Substitutions in a minibinder against an Acidaminobacter CopG protein

The target was a CopG family ribbon-helix-helix protein from Acidaminobacter.

Target sequence: MSKSIISLVLSDSIISKVDRESARTGKSRSQLIDDLLARHFGIDLPSIRFSEIVGMINERMAMLHTVSVLQDGADNAVEFRTALTYRYQPKILFQIQFSMMDHWLTATLRVSTRTTSSALLSLLKDFFIRLDSMEVMMLHEARRSGKMSTVLPAPLTVEAWDKVKFSATDLGRAPMTAFDGTRFIRRYSFNALETASEEVAEQMLNACKWINRGLNLYFGKAEGGPGFETALERLHVELLQANP

Starting binder sequence: MSEYEKEFKEIAEYIDEKGEEIDDDEEVKRLAKQLKKLMKNAKDPEQRRQAFVAYRYLAYLYWKKKNR

Every structure and binding effect here came from computation, and none was measured.

Taken together, F8->Y, D16->Q, F52->I and K66->R appeared to strongly disfavor predicted binding, and no reliable complex emerged. Binder D16 had formed a salt bridge with target R143, which neutral glutamine cannot do, and the F52 ring had rested against target P155, W161, A174 and M176. Either loss could have mattered, and the starting binder remained the working design.

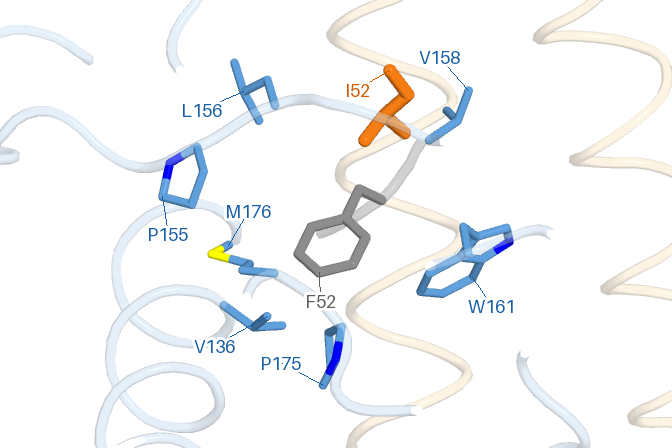
F52->I near target P155, W161 and M176, with the old side chain gray, the new one orange and target residues blue. In every panel, a dashed line is a polar contact in that particular model; the text goes by what most predictions agree on, which may be fewer bonds.

With M39->K, R49->M and V53->I, the binder's modelled hold was about unchanged, so they were dropped. K39 stayed against target W161 and added a salt bridge to D162, while position 49 traded target M148 for A154 and L156. Isoleucine met the same target L139 and H140 that valine had.

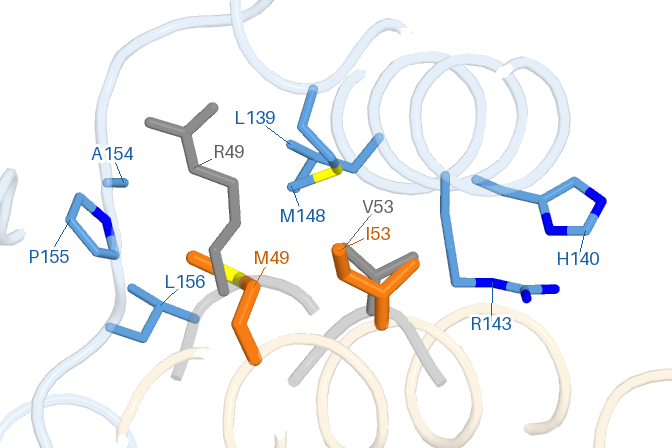
R49->M and V53->I near target L139, H140, M148, A154 and L156.

The variant with F8->I, D16->R and Y57->R was predicted to be strongly affinity-reducing, with no dependable pose. Binder D16 had faced target R143 and R144, and Y57 had lain against M137 and H140. Putting positive charges at both positions plausibly turned attraction into repulsion.

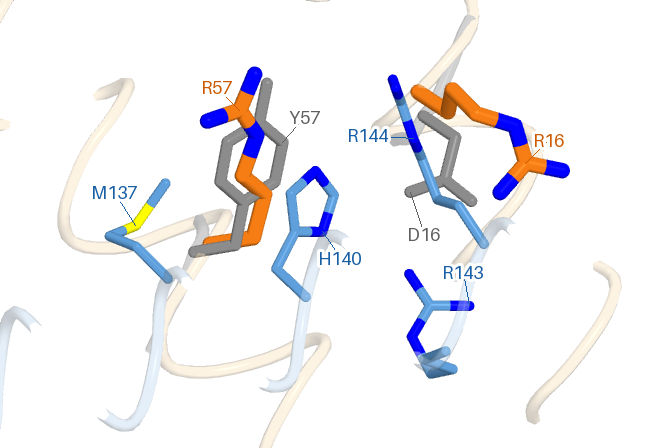
Y57->R and D16->R, overlaid on the earlier pose, near target M137, H140, R143 and R144.

The predicted effect of A32->W, R48->I, Q50->E and Y55->L was much weaker binding, and the model could not place the binder convincingly. Binder A32 and Y55 had both touched target F166, with Y55 also reaching W161 and A174. Tryptophan may have crowded a spot that alanine fitted, though no substitution was isolated.

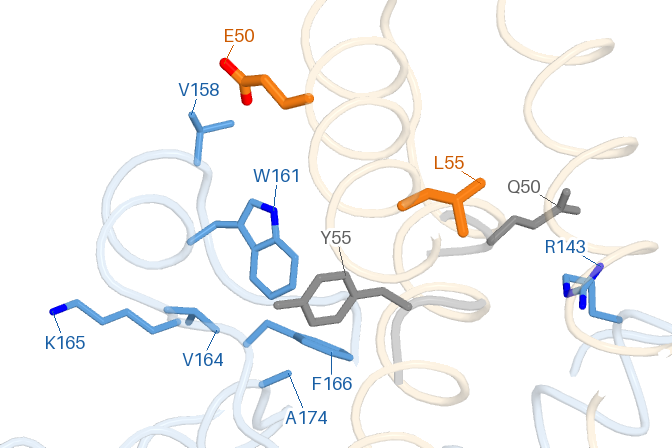
Q50->E and Y55->L, overlaid on the earlier pose, near target R143, W161, F166 and A174.

For the F8->E, D16->L, E46->A variant, predicted affinity declined sharply and the pose became uncertain. Binder F8 and E46 had only grazed the target, so the chief suspect was D16, whose charge pairing with target R143 leucine could not replace.

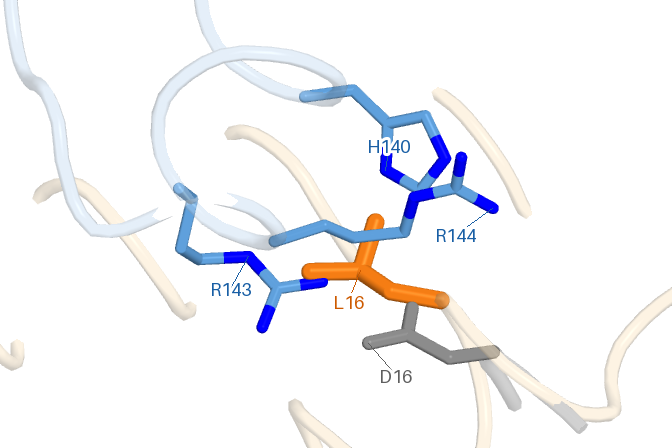
D16->L, overlaid on the earlier pose, near target H140, R143 and R144.

On its own, Y60->F appeared to favor binding in the model, and it entered the working design. Tyrosine had contacted target M137, whereas phenylalanine also reached S133 and V136. Removing the hydroxyl probably let the ring settle more easily on this largely nonpolar patch. Binder W63 also gained target I129 and G172, while R56 lost V136.

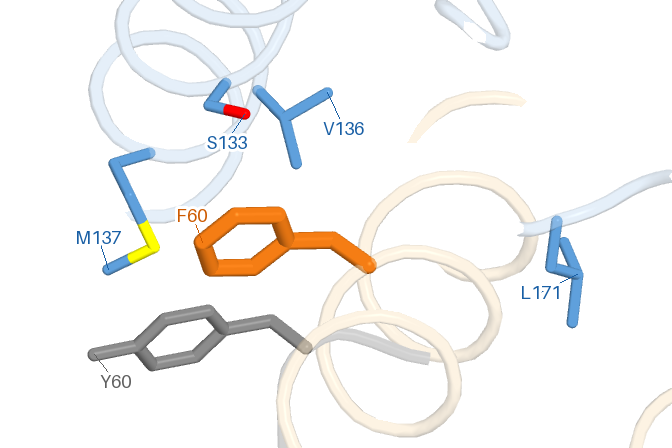
Y60->F near target S133, V136 and M137.

With A54->T, the predicted hold loosened, and alanine stayed. Threonine made a hydrogen bond to target R143, which alanine had just brushed, but binder W63 lost target I129. The branched side chain, less comfortable in a helix, may have cost more than the new bond repaid.

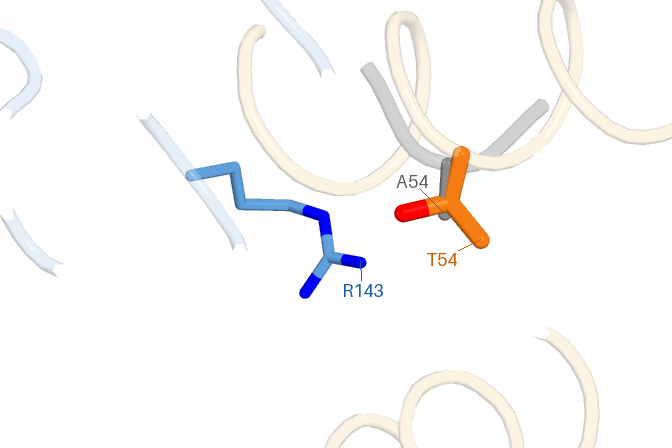
A54->T beside target R143.

The combination of P45->K, F52->Y, Y55->L and A59->L was computed to be affinity-enhancing and became the working design. Binder position 45 exchanged contact with target W104 for a salt bridge to E199, and R48 and R56 gained salt bridges to target E194 and E135. L55 and L59 both met target W161, although Y52 made less contact than phenylalanine had. Better charge pairing was a plausible explanation, but credit belonged to the set.

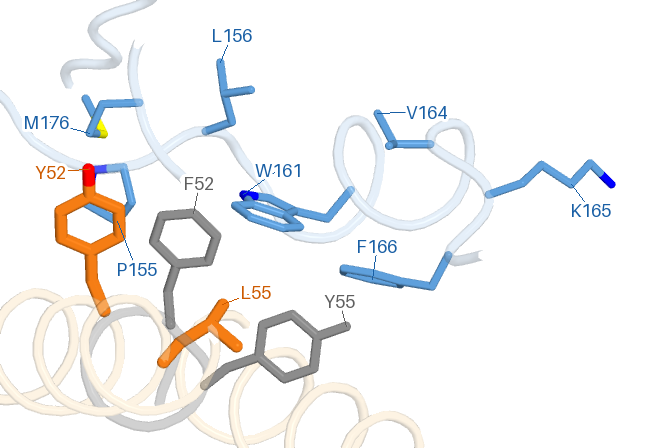
F52->Y and Y55->L near target P155, L156, W161, F166 and M176.

The expected effect of D16->W, Y57->T and F60->M was far weaker binding, and no trustworthy complex formed. The variant gave up the binder's salt bridge to target R143 along with the rings covering target V136, M137 and H140, so both charge pairing and packing probably suffered.

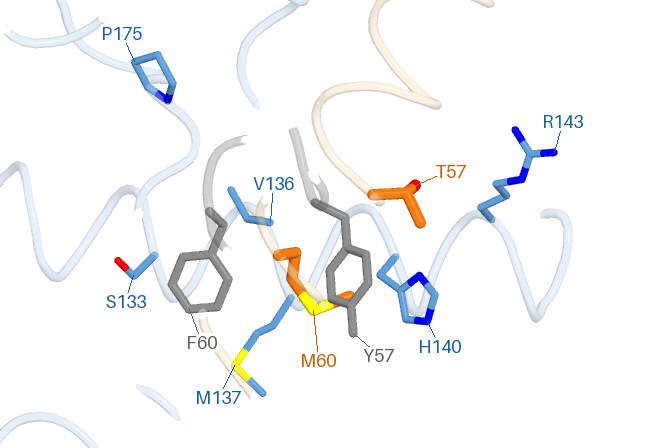
F60->M and Y57->T near target S133, V136, M137 and H140.

For the variant carrying D44->S, R48->K, L55->M and R56->K, computed affinity declined, and it was discarded. M55 kept target W161, and position 44 made no lasting contact either way. K48 lost the salt bridge to target E194, and K56 left E135 for the P175 backbone. Both kept their charge, which suggested that arginine's longer reach and broader tip mattered.

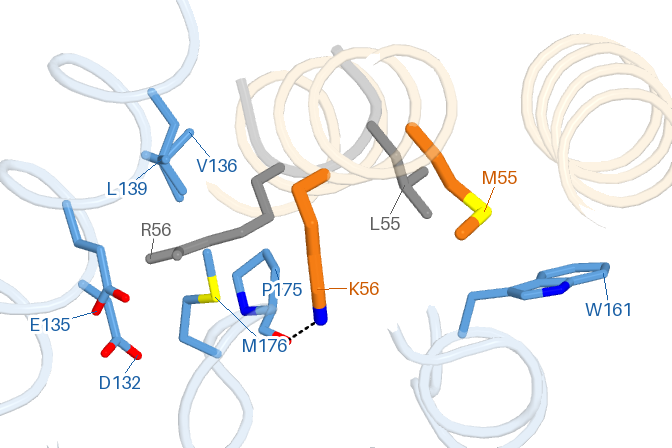
R56->K and L55->M near target E135, W161, P175 and M176.

Together, A51->V, V53->A and W63->M appeared to favor predicted binding, and all were carried forward. Position 51 stayed off the interface, and A53 kept target L139 and R143. M63 touched target V164, abandoning tryptophan's contacts with I129 and G172 through A174. The pose shifted, bringing binder M39 to target L156 and K45 to E194. Smaller side chains at 53 and 63 may have allowed that reseating.

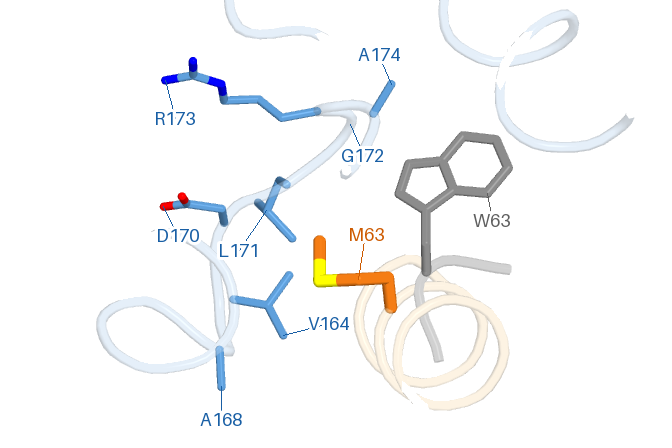
W63->M near target V164, G172, R173 and A174.

With K45->E, R49->M and Y52->F, the modelled hold loosened greatly. Binder K45 had engaged target E194 and E199, which would be expected to repel glutamate, and E45 lay against W104 instead. Methionine could not reproduce R49's hydrogen bonds to the target backbone at M148, V151 and L152. F52 traded target L156 and M176 for W161, and the shifted pose also broke R48's salt bridge to target E194.

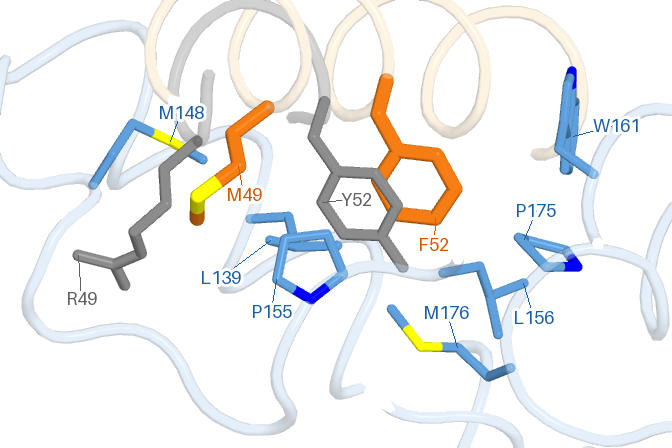
Y52->F and R49->M near target L139, M148, L156, W161 and M176.

The set R49->Q, Y52->D, L59->P and F60->L was predicted to be strongly affinity-reducing, leaving no credible pose. Proline probably disrupted the binder's third helix where leucine had met target W161 and V164. Aspartate also put a charge where Y52 had sat among nonpolar target L139, L156 and M176.

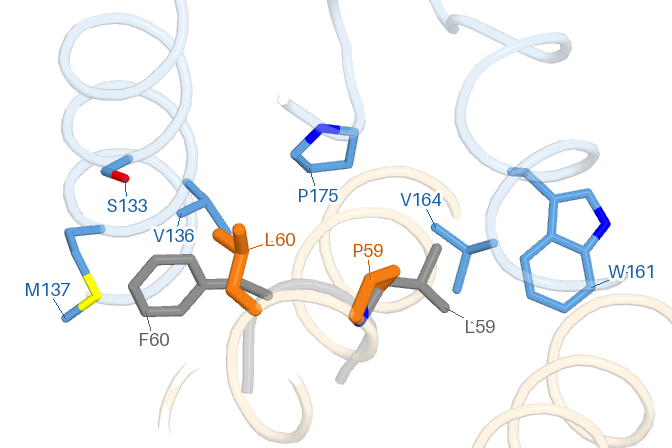
F60->L and L59->P, overlaid on the earlier pose, near target V136, M137, W161 and V164.

The predicted effect of Y62->G was weaker binding, so tyrosine stayed. Neither residue had a persistent target contact, yet the pose moved, separating binder M39 from target L156, and E46 and Q50 from target M148. Glycine may have acted indirectly by making the helix less stable.

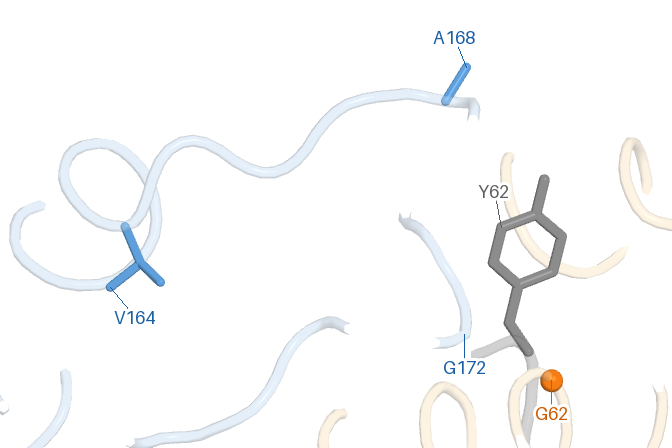
Y62->G near target V164, A168 and G172.

For the D16->Q, R49->W, F60->V variant, predicted affinity fell steeply and no reliable placement was found. The substitutions removed the acid facing target R143, the arginine that bonded to the target's M148 loop, and the ring over V136 and M137. Their separate costs could not be told apart.

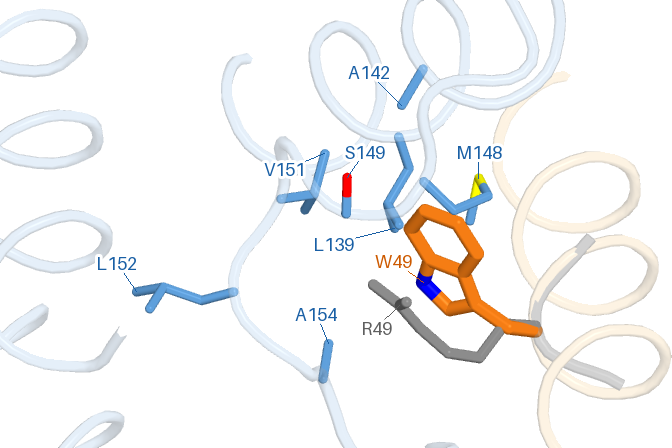
R49->W, overlaid on the earlier pose, near target M148, V151 and L152.

As a group, D16->Y, E46->R, Y62->M and N67->S appeared to strongly disfavor modelled binding, with the pose unresolved. Binder E46 had touched target M148, and N67 had bonded to the target G172 backbone. Losing D16's salt bridge to target R143 was again a plausible cause.

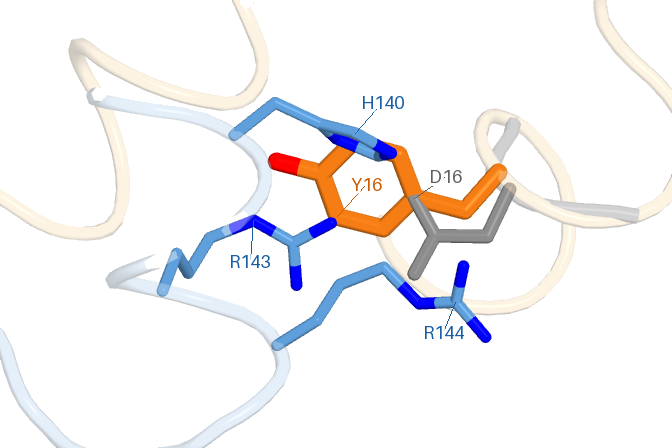
D16->Y, overlaid on the earlier pose, near target H140, R143 and R144.

With K33->E, Q50->N, L59->N and F60->Y, the predicted hold was essentially unchanged, and the working design stood. Position 33 stayed clear of the target, N50 moved from target M148 to R143, N59 left W161 and V164 for L171, and Y60 kept V136 and M137. In the shifted pose, binder K45 lost target E194, while Y52 gained W161 and K36 bonded to the V164 backbone. These gains may have offset the losses.

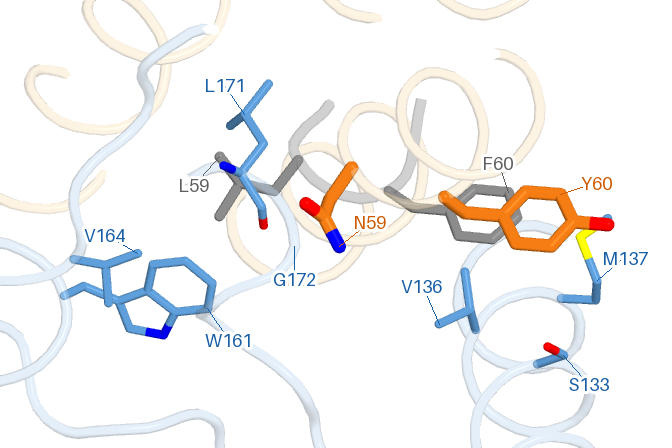
F60->Y and L59->N near target V136, M137, W161, V164 and L171.

The best design overall carried P45->K, A51->V, F52->Y, V53->A, Y55->L, A59->L, Y60->F and W63->M. It had a confidently modelled interface and was predicted to bind far better than the starting binder.

Final binder sequence: MSEYEKEFKEIAEYIDEKGEEIDDDEEVKRLAKQLKKLMKNAKDKEQRRQVYAALRYLLFLYMKKKNR

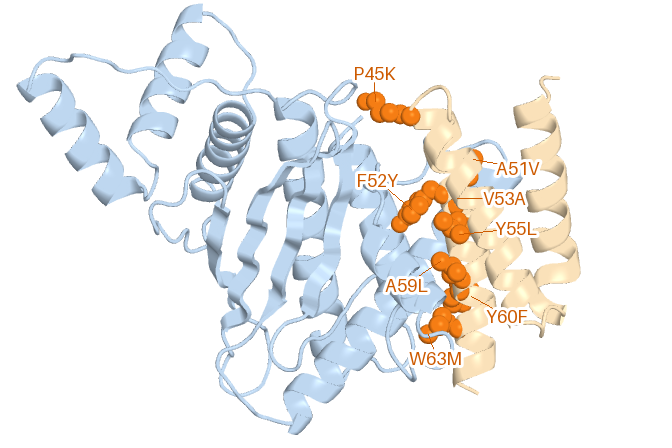
The whole final complex, with the target pale blue, the binder pale orange and side chains that differ from the start as orange spheres.

The predictions favored a binder whose third helix carried most of the interface, combining nonpolar packing with matched charges. They favored rings at binder 57 and 60 over target V136, M137 and H140, with phenylalanine ahead of tyrosine at 60 in the isolated comparison. The best design also placed Y52 against target L139, L156 and M176, small alanines at 53 and 54 beside R143, and L59 and M63 on the W161 and V164 patch, although position 59 tolerated asparagine in one combination.

Among charges, the predictions favored aspartate at binder 16 facing target R143, lysine at 45 and arginine at 48 for E199 and E194, arginine at 56 for E135, and arginine at 49 for the M148 loop backbone. Every variant that replaced D16 lost its predicted pose, though none changed D16 alone. The predictions argued against threonine at 54 and glycine at 62 and, less directly, against an acid at 45 or 52, lysine at 48 or 56, and proline at 59.